Scientist: The target is a DUF177 domain-containing protein from unclassified Deltaproteobacteria.

Target sequence: MKVHLNSIPTGSHLEVDLSLTRDEANMMLEEVGGCELLSDLEARARLEREGTRVTLAGELSAVVAASCRRCLKDLETNLDVDFRTTFLPLPELLPEEDEEELELTSEDVELSHYEGDELDLIPLIRETLLLEIDPSPLCNENCKGLCSKCGDDLNQRECGCDRASYDLRWSALQDLKKKPN

Starting minibinder: NPMIEYSIEQLREKARLRRFFVRLHARASGEQREKIEAVIASIDDKIAKYSYMLDYVIGQDRLRRAAQQ

Modelled complex:
Amino acid sequence: MKVHLNSIPTGSHLEVDLSLTRDEANMMLEEVGGCELLSDLEARARLEREGTRVTLAGELSAVVAASCRRCLKDLETNLDVDFRTTFLPLPELLPEEDEEELELTSEDVELSHYEGDELDLIPLIRETLLLEIDPSPLCNENCKGLCSKCGDDLNQRECGCDRASYDLRWSALQDLKKKPN
Amino acid sequence: NPMIEYSIEQLREKARLRRFFVRLHARASGEQREKIEAVIASIDDKIAKYSYMLDYVIGQDRLRRAAQQ
Repeated sequence: MKVHLNSIPTGSHLEVDLSLTRDEANMMLEEVGGCELLSDLEARARLEREGTRVTLAGELSAVVAASCRRCLKDLETNLDVDFRTTFLPLPELLPEEDEEELELTSEDVELSHYEGDELDLIPLIRETLLLEIDPSPLCNENCKGLCSKCGDDLNQRECGCDRASYDLRWSALQDLKKKPN
Repeated sequence: NPMIEYSIEQLREKARLRRFFVRLHARASGEQREKIEAVIASIDDKIAKYSYMLDYVIGQDRLRRAAQQ
């Protein structure tokens, strides 16, 4: 999704809606991997322009697939995210003398850069999604995980296995003393 | 792994932006200096998040390679 600066006169605003089907959204994410959407992606934003600066405030919603890090149960995460950024020209294209003309407002905390006369919203949406997702969620805080011997879901029942073998992650976390090696 | 490459690219871009705002911070005063500090803090937060993602993905790759048949 690209927005031309000429479509937003200085001192004016533009409202955009982005609706990607599940397949379109997953194609957008496929280049980087790391997550899969189970729903369409819905985003909307208001862009306000002042000179070469464009402020954006938007909302994004989607459903993301995940797996519990202990029992591997399939999980769904609903994302409803507010996001904002200020688009400024690419820093290496700004001569040092122009740096003194840059004045920030209290709203200029999240920044993005652009070059030319187009704003690309896809990288912003991708970053917003990826940074809001917990890469290693739990189905619940007390998840018991899988038996290291038989693979049974210990949340459903106790298997009869003697678990002398290690779940390396769990064993390391339970050890309150550091080993010398 | 495309997630490793993406995270490294984002860290490089954030570092470049951080350098730009550090230069502006050195010349700024008053309220502008404080606003630049807020921008740098926001960049640092993203650097931390991408660093965490990179460490996680590298850790998962090591575990997969160590997995037995």

Colleague: Every structure and binding outcome here is computed rather than measured.

Scientist: The first variant makes Ala38Val/Met53Leu in the binder's second helix. Ala38 only grazes the target's Val109, and Met53 its Leu130 and Leu131. What happens?

Colleague: Predicted binding is improved, and both mutations are carried forward. Val38 rests against Val109, while Leu53 remains as peripheral as the methionine. The added nonpolar contact may help, but this variant cannot separate the two mutations.

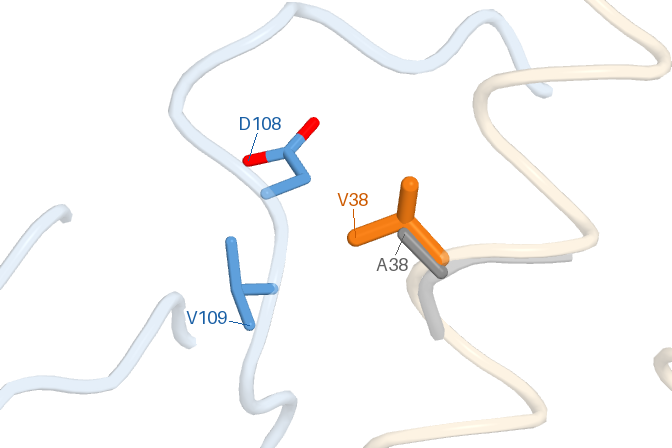
Ala38Val near the target's Asp108 and Val109, with the old side chain gray, the new one orange and target residues blue. Throughout, dashed lines are the polar contacts of just the one model drawn; the text counts only contacts that most of the models share.

Scientist: What about Lys35Arg, in the same helix? The lysine lies against the target's Leu104 and Thr105.

Colleague: Predicted binding is unchanged, so Lys35 stays. Arginine keeps those contacts and adds a hydrogen bond to the Leu104 backbone. Either long, positively charged side chain seems to suit this loop.

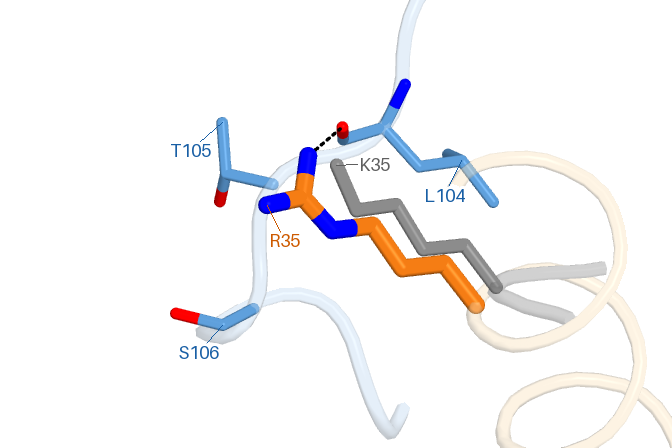
Lys35Arg beside the target's Leu104, Thr105 and Ser106.

Scientist: In the first helix, Arg27 forms a salt bridge with the target's Glu100. How does Arg27Lys fare?

Colleague: About as well as the best design so far, which stands. Lysine pairs with the target's Glu99 instead, so one salt bridge replaces another along this acidic stretch.

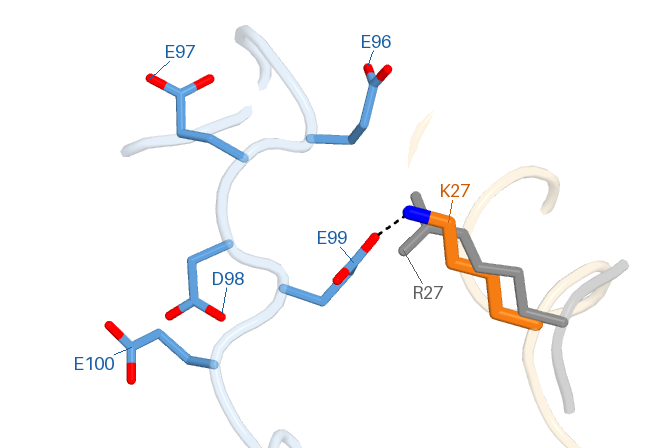
Arg27Lys near the target's Glu96 through Glu100.

Scientist: Tyr52, in the second helix, leans on the target's Pro135. What does Tyr52Glu do?

Colleague: It makes no real difference to predicted binding and is not kept. Glutamate still reaches Pro135, suggesting that this contact needs no aromatic ring.

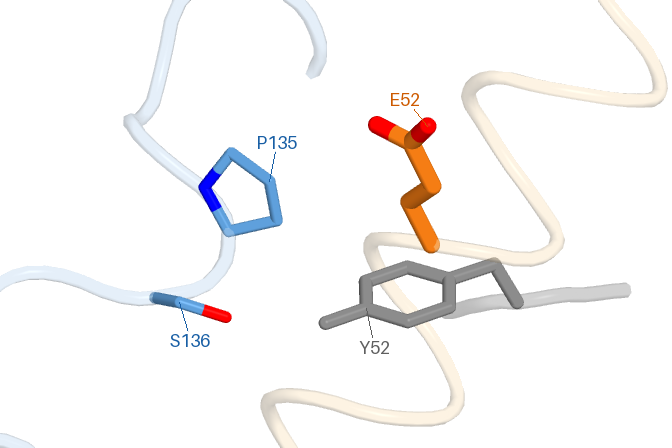
Tyr52Glu beside the target's Pro135 and Ser136.

Scientist: And Phe20Glu/Arg27His, in the first helix? Phe20 touches the target's Leu94 and Leu102, and Arg27 has its bridge to Glu100.

Colleague: The modelled interface is about as good as before, and neither mutation is adopted. Glu20 retains only Leu94, His27 finds no lasting partner, and the binder's Phe21 gains the target's Leu93. Apparently the ring and the bridge are both dispensable, though opposing effects could be cancelling.

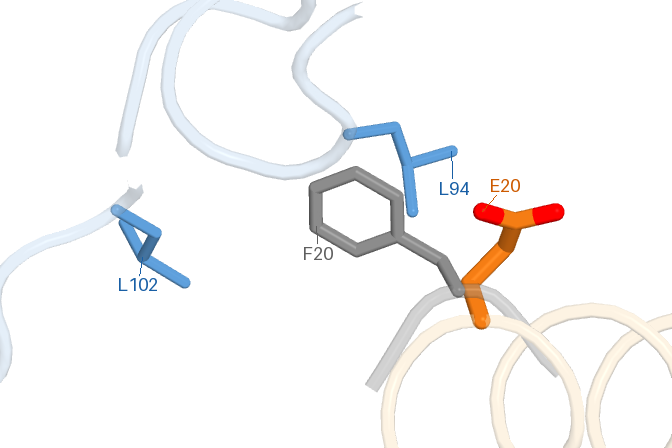
Phe20Glu with the target's Leu94 and Leu102.

Scientist: What if that phenylalanine, against Leu94 and Leu102, is changed alone, as Phe20Arg?

Colleague: That is predicted to stabilize the complex, and it becomes the best design so far. Arg20 hydrogen-bonds to the backbone of the target's Glu92, Leu93 and Glu100, and lies along Leu93 and Pro95. The binder's Leu17 and Phe21 also gain contact with Leu93. Arginine can donate hydrogen bonds to backbone carbonyls, unlike phenylalanine or charged glutamate, which probably explains its advantage.

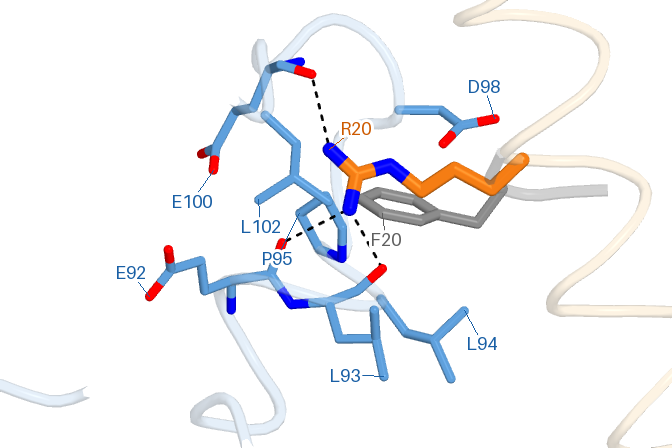
Phe20Arg among target residues including Glu92, Leu93, Pro95 and Glu100.

Scientist: Arg27 now only skims the target's Asp98 through Glu101. What comes of Arg27Gln?

Colleague: Predicted binding holds level, and Arg27 remains. Glutamine makes no persistent contact. With lysine and histidine also tolerated, this position appears to contribute little, despite the nearby negative charge.

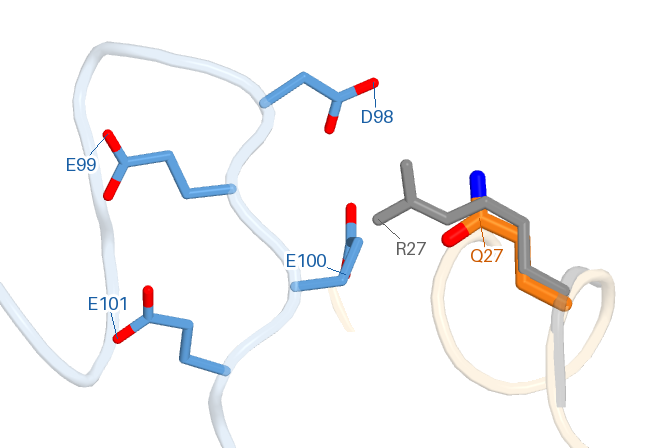
Arg27Gln near the target's Asp98, Glu99, Glu100 and Glu101.

Scientist: Leu17, in the first helix, sits against the target's Leu93 and Leu94. How about Leu17Trp?

Colleague: It is expected to be neither a stronger nor a weaker binder, so leucine stays. Tryptophan contacts the target's Leu90, Glu92 and His113 instead. The binder's Arg16 gains a salt bridge with Glu92, but Arg20 loses its backbone bonds to Glu92 and Leu93 while gaining one to Pro91. The larger ring seems to trade contacts without net benefit.

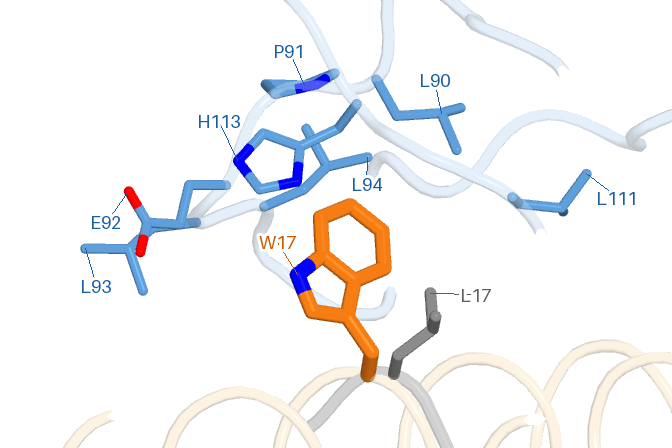
Leu17Trp near the target's Leu90 through Leu94, Leu111 and His113.

Scientist: Phe21, also in the first helix, nestles among the target's Leu93, Leu102, Leu104 and Leu111. What does Phe21Met give?

Colleague: Predicted binding is unchanged, and Phe21 is retained. Methionine keeps only Leu111, and the binder's N-terminal end loses contact with the target's Val32. New salt bridges from the binder's Arg23 to Glu99 and Arg27 to Glu100 may compensate, or a sizeable hydrophobic side chain may simply be enough.

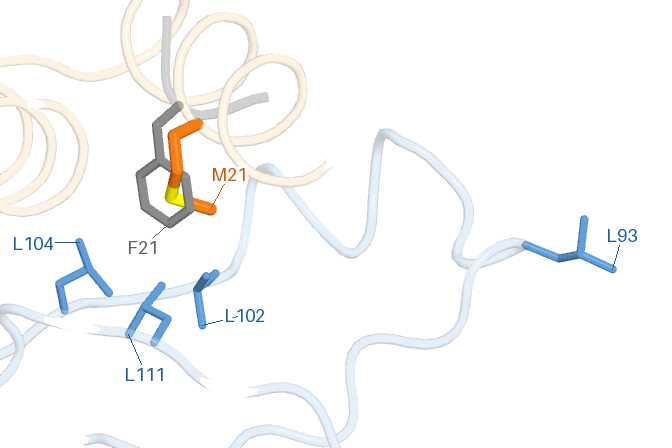
Phe21Met among the target's Leu93, Leu102, Leu104 and Leu111.

Scientist: Ile36, in the second helix, also meets the target's Leu104. What is the effect of Ile36Ala?

Colleague: The modelled interface neither improves nor deteriorates, and the mutation is dropped. Alanine hardly reaches Leu104, but other binder residues touch that leucine, which may make Ile36 redundant.

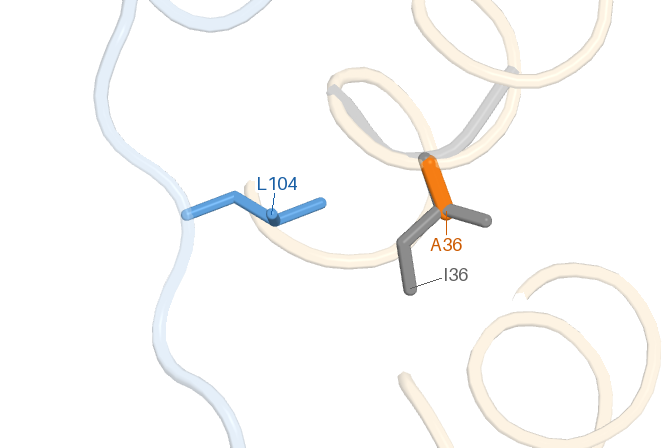
Ile36Ala beside the target's Leu104.

Scientist: Late in the second helix, Tyr56 rests on the target's Pro135 and Ser136 and hydrogen-bonds to the Pro135 backbone. What about Tyr56Trp?

Colleague: This variant is expected to be a stronger binder and is now the best design so far. Tryptophan still covers Pro135 and Ser136, but also reaches the target's Val32 and Gly33, hydrogen-bonding to their backbone. The binder's Leu53 gains Val32, while its Pro2 moves from Val32 to Glu31. The larger ring probably helps by spanning two separate stretches of the target.

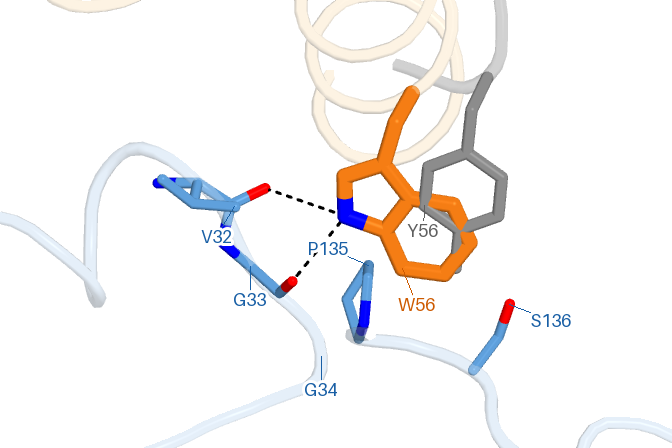
Tyr56Trp with the target's Val32, Gly33, Gly34, Pro135 and Ser136.

Scientist: Back at Ile36, against Leu104, how does Ile36Phe do?

Colleague: Predicted binding stays about the same, so isoleucine is kept. Phenylalanine also touches Leu104, while the binder's Gln32 loses its contact there and its hydrogen bond to the target's Glu103. Given the alanine result, size seems to matter little here.

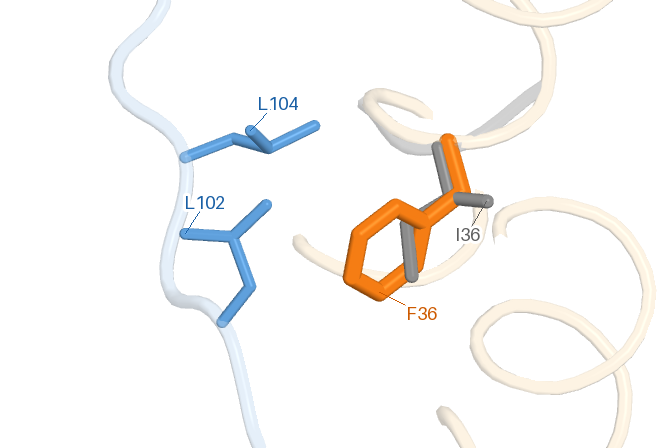
Ile36Phe near the target's Leu102 and Leu104.

Scientist: And Phe21Ala? The ring still contacts the target's Leu93, Leu102, Leu104 and Leu111.

Colleague: Predicted binding is greatly reduced, and Phe21 stays. Alanine only brushes Leu104, the binder shifts position, and its Tyr6 loses the target's Arg126 and Leu130. Since methionine is tolerated, the likely requirement is hydrophobic bulk among these leucines, which a methyl group cannot supply.

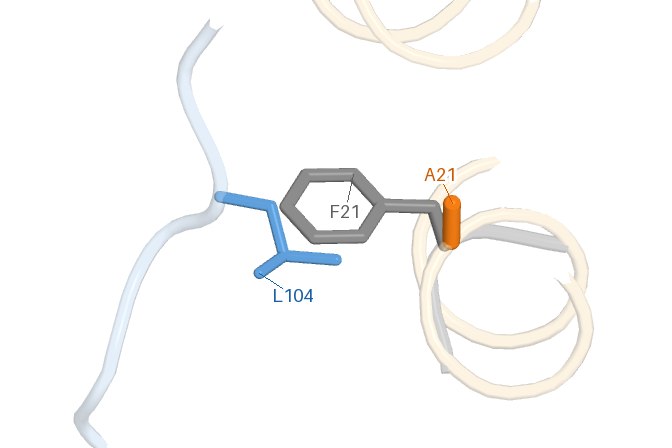
Phe21Ala near the target's Leu104, with the previous binder overlaid on the new pose.

Scientist: Lys35 currently runs along the target's Leu104, Thr105 and Ser106. What happens with Lys35Asn?

Colleague: The modelled interface deteriorates sharply, so lysine remains. Asparagine hydrogen-bonds to the Leu104 backbone but lies against only Thr105. The binder moves, and its Leu24 loses the target's Leu102. Arginine's earlier tolerance suggests that length, positive charge or both matter, and that a backbone hydrogen bond is no substitute.

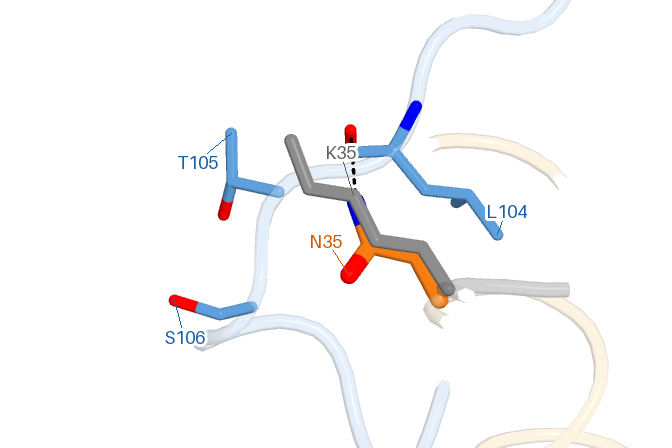
Lys35Asn beside the target's Leu104, Thr105 and Ser106.

Scientist: Val38 sits against the target's Val109. What does reverting it, Val38Ala, do?

Colleague: Predicted binding is unchanged, and Val38 is kept. Alanine makes only glancing contact with Val109, so the valine seems unnecessary in this design. Leu53 may therefore account for the first variant's gain, but its contacts then offer no explanation, and the design has changed since.

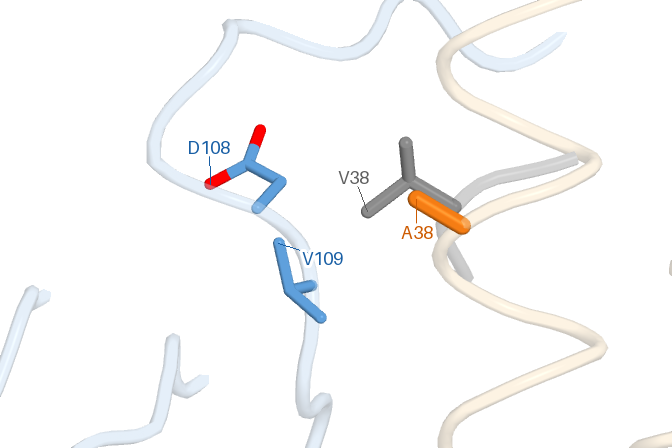
Val38Ala near the target's Asp108 and Val109.

Scientist: Which design is best overall?

Colleague: The one carrying Phe20Arg/Ala38Val/Met53Leu/Tyr56Trp. Its predicted binding is greatly improved over the start, and its interface is modelled with confidence.

Final minibinder: NPMIEYSIEQLREKARLRRRFVRLHARASGEQREKIEVVIASIDDKIAKYSYLLDWVIGQDRLRRAAQQ

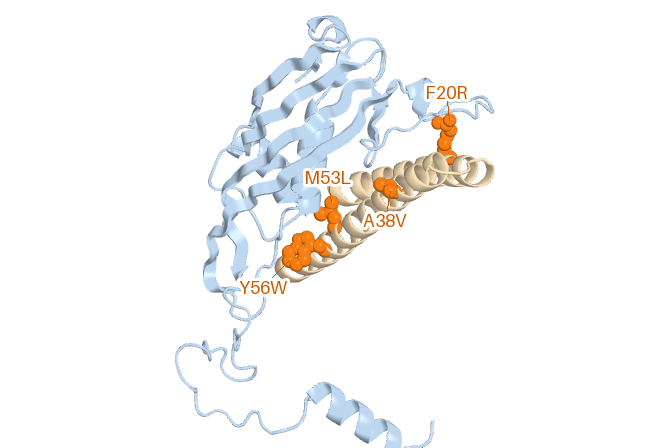
The final complex, with the target pale blue, the binder pale orange and side chains that differ from the start as orange spheres.

Scientist: So what does this target want from a binder?

Colleague: The predictions favor a large hydrophobic side chain at binder position 21, facing the target's Leu93, Leu102, Leu104 and Leu111, and lysine or arginine at 35, along Leu104 to Ser106. They favor arginine at 20, bonding to the backbone of Glu92 and Leu93, and tryptophan at 56, spanning Val32 and Gly33 to Pro135 and Ser136, with Leu53 alongside. The binder's Lys14, Lys46 and Tyr50 also converge on the target's Glu127, though no variant probes them.

Binder positions 17, 27, 36, 38 and 52 tolerate the replacements tried, so extra contacts there need not help. The changes to avoid are shrinking 21 to alanine and replacing the long, basic side chain at 35 with a short, neutral one such as asparagine, since each is predicted to shift the binder and strongly destabilize the complex.